# A helical minibinder against an actinomycete carrier domain

The starting design was a minibinder of 93 residues that laid its third and fourth helices against a carrier domain-containing protein from Actinomycetes. The target sequence used here may represent a single domain of that protein.

Target: MSVQNTFAGRVAATEIRALVTDILGVEVPGEGSFIGHGGDSFHAVVIVSRIEEQWGVEVEFLDVLNSTPDGLTETVNTALSGPAQQ

Starting design: SGALRRKALRLADELGRAVKDPEDKRLAREIREHLKLGELGEAVRLLRKVVRALMSVVREYPGDPEAREYVDAVGEIVNEIVETIERMEAAAQ

The predicted pose of the binder on its target:
Amino acid sequence: MSVQNTFAGRVAATEIRALVTDILGVEVPGEGSFIGHGGDSFHAVVIVSRIEEQWGVEVEFLDVLNSTPDGLTETVNTALSGPAQQ
Amino acid sequence: SGALRRKALRLADELGRAVKDPEDKRLAREIREHLKLGELGEAVRLLRKVVRALMSVVREYPGDPEAREYVDAVGEIVNEIVETIERMEAAAQ
Repeated sequence: MSVQNTFAGRVAATEIRALVTDILGVEVPGEGSFIGHGGDSFHAVVIVSRIEEQWGVEVEFLDVLNSTPDGLTETVNTALSGPAQQ
Repeated sequence: SGALRRKALRLADELGRAVKDPEDKRLAREIREHLKLGELGEAVRLLRKVVRALMSVVREYPGDPEAREYVDAVGEIVNEIVETIERMEAAAQ
């Protein structure tokens, strides 16, 4: 019996891509760099804030700024899994 | 590296000039002092507090173009300081 299931579920990569697209106003493919699609420091702060509101996890502003939607999805899911998952 | 430390100190001074809130100005001065002393972990910890302040601005002033410009400008300086710290740490390897 697994007792380390503290999640509201996993976040799908499509959800993260939709969030990024909504904030930047342009579609960013999963492997597309955030900066390469017009992301700036303001957008990164908004994304961090939105992730905290929606999923209750903290991600680093600089990790968002220097990432892709797929990388960010992995970061969020790692934070949701907690220490038992590594 | 002395050149990277001098750059980090100039960026911390720029941060202090860019932030408007007196509490954030105090953080910028403390960040500068930690950078001067080579206390890079402490400087990063305080930089995270500046980022939390930017998040509060975004939440308090949604859609405000002046707030947007402020957050972007300060956030860029924070990013440059952290990149400089990372280079200082790599150079010490």

Every structure and every effect on binding described here came from computation, and none was measured in an experiment.

From helix 3, the binder's V51, L54, M55 and V58 covered a largely nonpolar target surface formed by F42, V45, V48, S49 and F61. Alongside them, binder R48 and R52 formed salt bridges with target glutamates. Helix 4 ran from the target's D40, S41 and F42, near binder R68 and D72, to the target's L62 and L65, near binder N79 and V82.

## The middle of helix 4 and an outlying loop

The first candidate changed G to M at position 75 and was probably less likely to bind, by the model. This glycine in helix 4 had only grazed the target's S41 and F61, and with methionine the binder could not be placed reliably. A long side chain may have lacked room where the helix passed so close to the target. The starting design was retained.

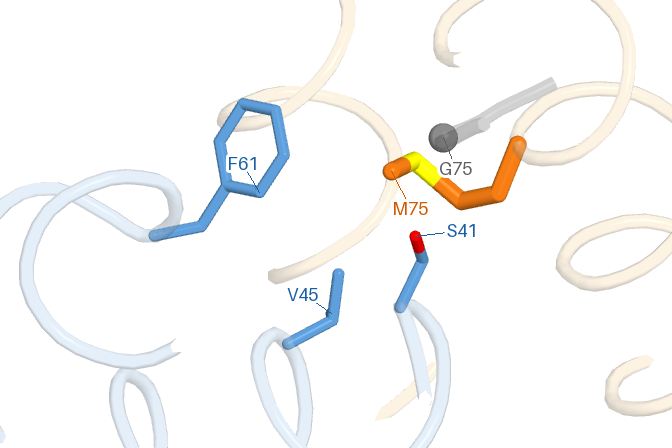
G to M at position 75, with the old side chain in gray, the new one in orange and target residues S41, V45 and F61 in blue. Here and below, any dashes link polar atoms that lie close in one sampled model; the discussion ignores those that don't recur across predictions.

Changing D to N at position 21 left predicted binding about the same. The residue lay in a binder loop and made no lasting contact with the target as either acid or amide, so its charge probably mattered little to the interface. The mutation was not kept.

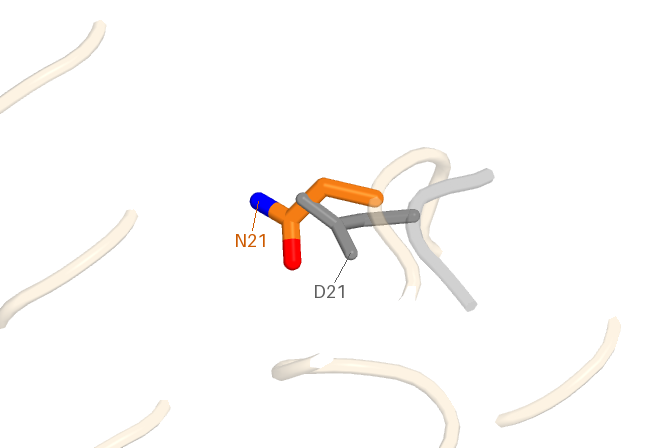
D to N at position 21, with no target residue near enough to be drawn.

## The interface arginines and the face of helix 3

The mutation of R to I at position 68 was computed to be unfavorable. From helix 4, the arginine had formed a salt bridge with target D40, rested against F42 and made a hydrogen bond to H43. Isoleucine gave no dependable model of the complex. Its short, branched side chain could supply neither polar interaction, which plausibly accounted for the loss.

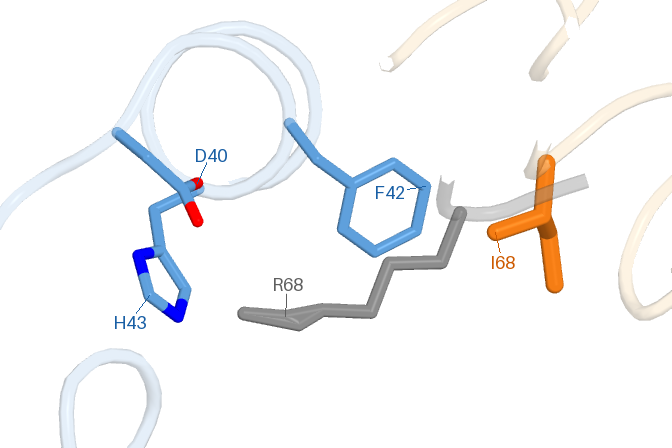
R to I at position 68, shown with target D40, F42 and H43.

A candidate with R to M at position 68 was also less likely to bind, by the model, and its placement was again uncertain. Methionine preserved much of arginine's length and flexibility but lacked its charged tip. Together, these substitutions suggested that a nonpolar chain beside target F42 was insufficient in this design, and arginine stayed.

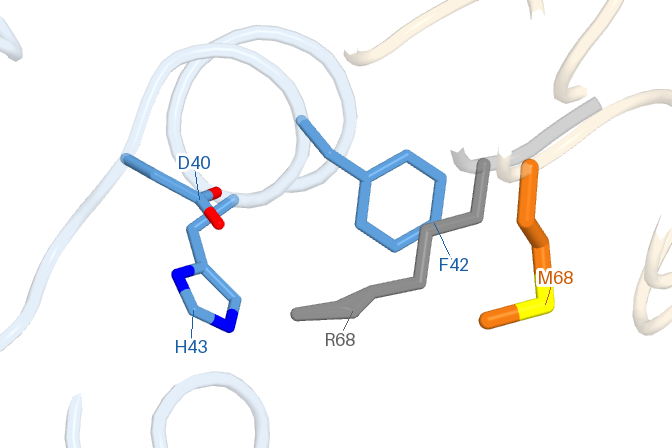
R to M at position 68, shown with target D40, F42 and H43.

Exchanging R for V at position 52 lowered the modelled likelihood of binding. This helix 3 arginine had paired with the target's E52 and E58, whereas the valine variant had no clearly defined bound position. The acidic patch probably favored a long, positive partner, although valine's modest tendency to form helices could also have contributed. The mutation was dropped.

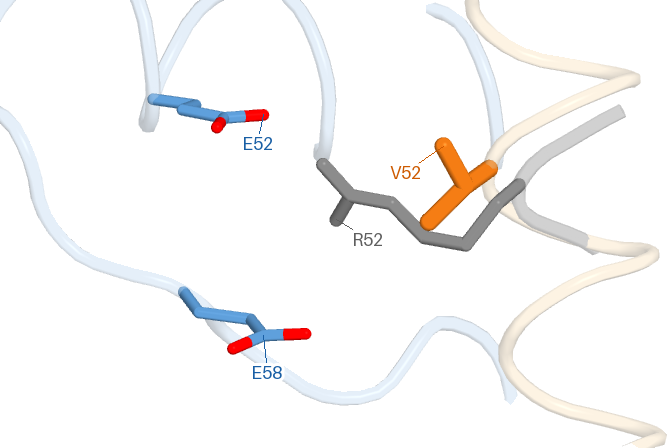
R to V at binder position 52, beside target E52 and E58.

The change of M to W at position 55 was computed to be unfavorable. Methionine had stretched from helix 3 across target V45, V48 and S49, where a flexible chain could follow the contour of the surface. No trustworthy arrangement emerged with tryptophan, perhaps because its rigid rings were too bulky. The starting design remained the best design so far.

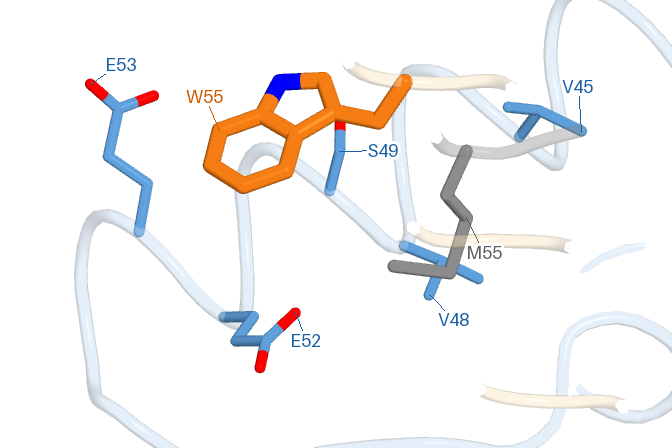
M to W at position 55, with target V45, V48, S49, E52 and E53.

## Along helix 4

With D to R at position 72, the binder was more likely to bind, by the model. The aspartate had made hydrogen bonds to the backbone of target S41 and F42, but it had also held a negative charge close to target D40. Arginine gave up those bonds and still lay against D40, while binder V78 gained contact with target F61. No salt bridge appeared at position 72, so relief of charge repulsion was the more plausible explanation. This candidate became the best design so far.

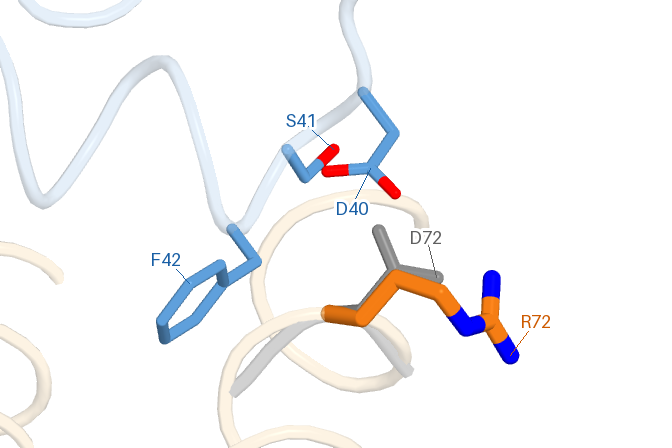
D to R at position 72, with target D40, S41 and F42.

On that background, E to N at position 83 was computed to be about neutral. The glutamate, farther along helix 4, had merely brushed target N66, and asparagine held no persistent contact. There was apparently little to lose, and the glutamate was left in place.

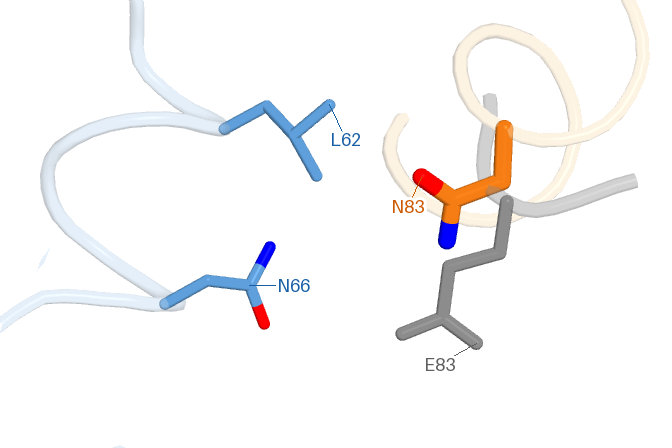
E to N at position 83, with target L62 and N66.

## Helix 3 and the loop that follows it

The mutation of L to E at position 54 was computed to be strongly unfavorable. Leucine had sat against target V45, within the nonpolar part of the interface, and the glutamate variant could not be positioned with confidence. Burying a carboxylate there would have meant stripping away its water without offering a polar partner, a likely reason for so large a penalty. Leucine was retained.

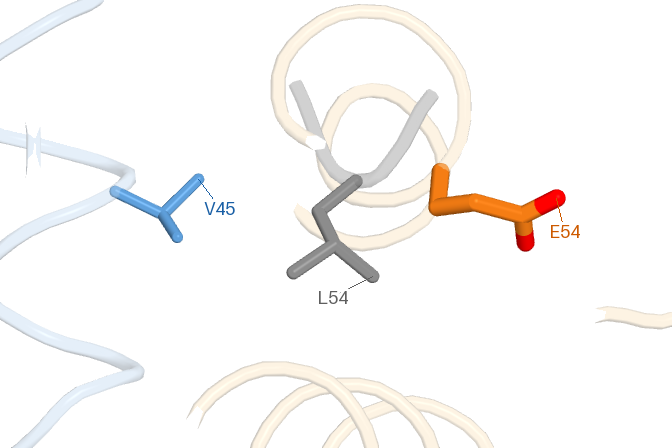
L to E at position 54, beside target V45.

A candidate carrying G to D at position 63 was about as likely to bind as the best design so far, by the model, and was set aside. Neither residue engaged the target steadily from this binder loop. An added negative charge seemed to be tolerated away from the contact surface.

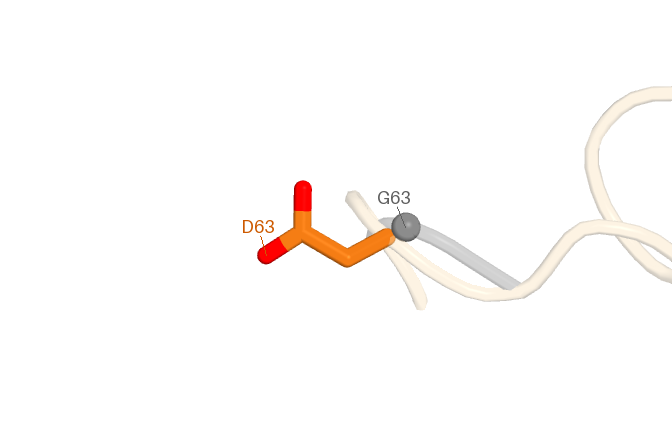
G to D at position 63, with no target residue close enough to appear.

## Helix 4 opposite the target's serine and leucines

Shortening E to D at position 76 was computed to be favorable, and the mutation was carried forward. Both residues formed hydrogen bonds with target S41, through backbone and side chain alike, so the contacts did not explain the gain. One possibility was that the shorter aspartate lost less freedom of motion in making the same bonds.

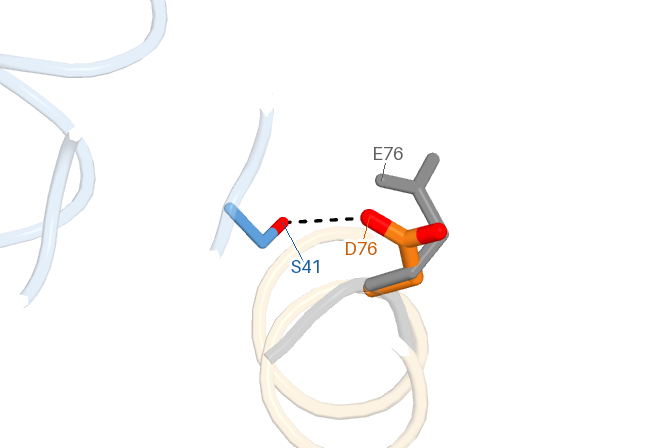
E to D at position 76, beside target S41.

The change of N to R at position 79 made binding more likely still, by the model. Asparagine had rested on target L62 and L65, and arginine kept the same partners. Its longer hydrocarbon stem may have covered the leucines better while leaving the charge in water, although the contacts alone did not establish this. The best design so far now held R72, D76 and R79.

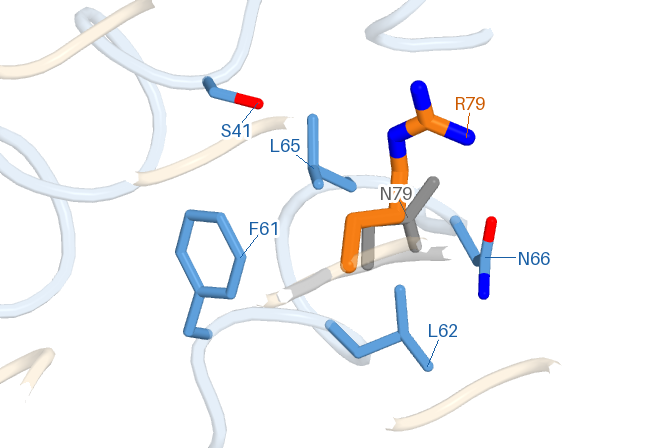
N to R at position 79, with target S41, F61, L62, L65 and N66.

## The C-terminal part of helix 3

Mutating M to I at position 55 made no appreciable difference to predicted binding. Isoleucine met the same target residues, V45, V48 and S49. Nearby, binder V58 picked up contact with target V45, and binder R59 formed a hydrogen bond to the backbone of target S49 and a salt bridge with target E52. These additions brought no net benefit, and methionine stayed. Set beside the tryptophan result, this suggested a site suited to nonpolar residues of moderate size.

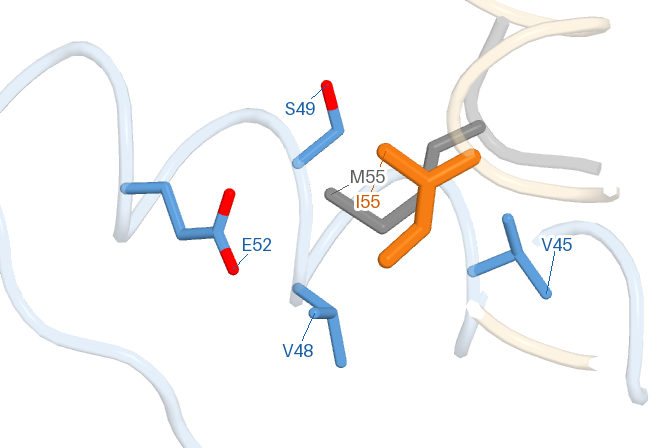
M to I at position 55, with target V45, V48, S49 and E52.

A charge reversal, E to K at position 60 of the binder, was likewise computed to be neutral and was not adopted. Although the position belonged to helix 3, neither side chain maintained contact with the target, which probably explained the indifference to charge.

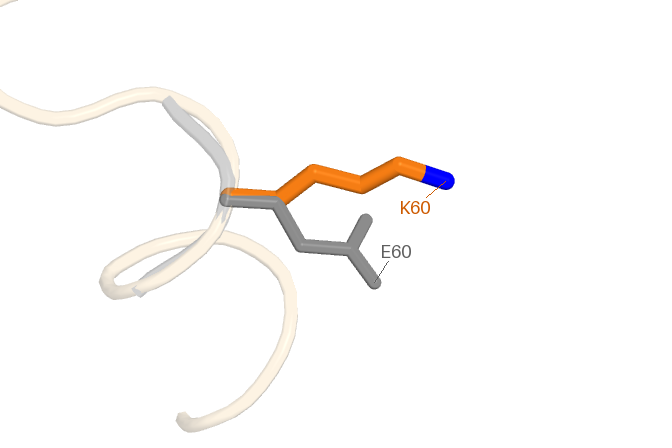
E to K at binder position 60, with no target residue within drawing range.

## The surface around target F61 and L62

The mutation of V to L at position 82 was computed to be favorable. Both side chains reached from helix 4 to target L62, but the surrounding contacts shifted: binder E86 came against L62, and binder R79 no longer touched it. Leucine's longer reach may have improved the fit, and its stronger preference for helices may also have helped. This candidate became the best design so far.

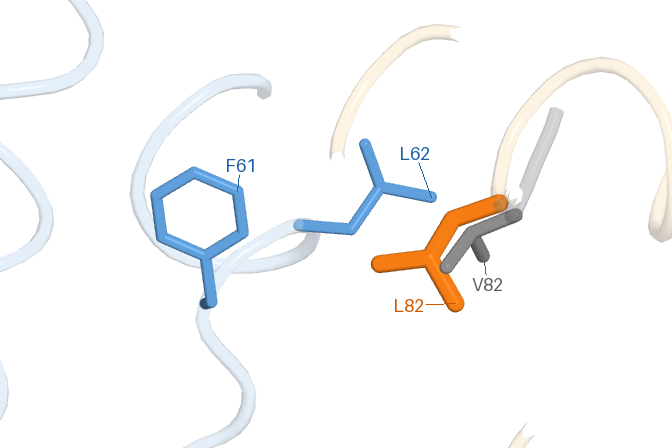
V to L at position 82, with target F61 and L62.

With V to I at position 51, the modelled likelihood of binding hardly moved. Either residue leaned from helix 3 onto the target's F61. The site appeared to accept an extra carbon without profiting from it, and valine was kept.

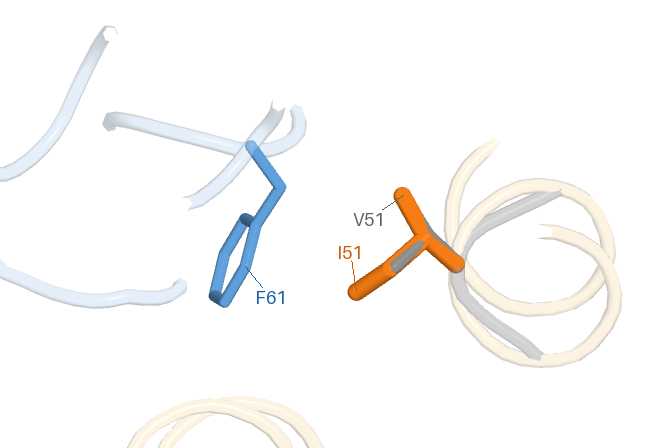
V to I at position 51, beside target F61.

The candidate with G to D at position 75 was far less likely to bind, by the model, and was discarded. Glycine had still made only glancing contact with target S41 and F61, and aspartate left the complex without a reliable structure. As with methionine, crowding was a reasonable inference, perhaps compounded here by a charge placed near a nonpolar surface.

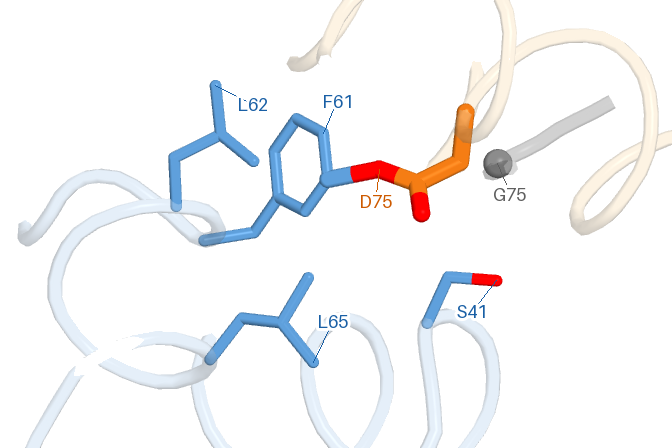
G to D at position 75, with target S41, F61, L62 and L65.

## The interface as a whole

The best design overall combined D to R at position 72, E to D at position 76, N to R at position 79 and V to L at position 82, all in helix 4. By the model, it was far more likely to bind than the starting design, and its interface was predicted with confidence.

Final design: SGALRRKALRLADELGRAVKDPEDKRLAREIREHLKLGELGEAVRLLRKVVRALMSVVREYPGDPEAREYVRAVGDIVREILETIERMEAAAQ

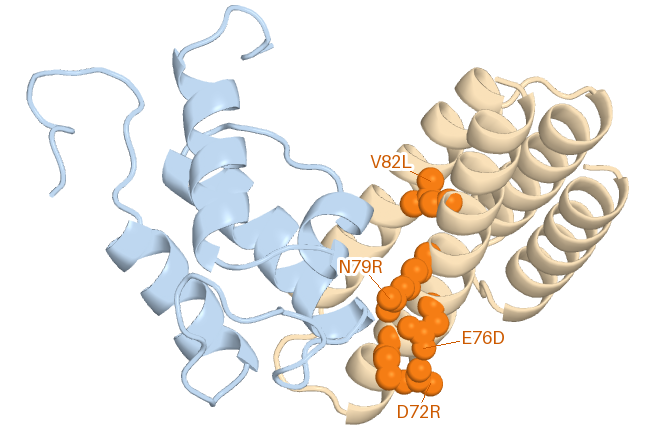
The whole final complex, with the target in pale blue, the binder in pale orange and the side chains that differ from the start as orange spheres.

The predictions favored a nonpolar center, with binder L54, M55, V58 and V71 over the target helix bearing F42 and V45, and binder V51 and V78 against target F61. Isoleucine served about equally well at positions 51 and 55. Toward the target's L62 and L65, longer side chains were preferred: leucine at binder position 82 and arginine at 79.

Around that center, the favored design set binder R48 and R52 against target E60 and E52, respectively, and used a short aspartate at 76 to hydrogen-bond with target S41. Arginine was preferred to aspartate at 72, beside target D40. It was also preferred at 68, although in the final model it retained only its contact with target F42, leaving the importance of its earlier polar bonds uncertain.

The predictions argued against an acid at binder position 54, a bulky aromatic ring at 55 and the nonpolar replacements tried at 52 and 68. At position 75, where helix 4 seemed to leave little room for a side chain, they favored keeping glycine.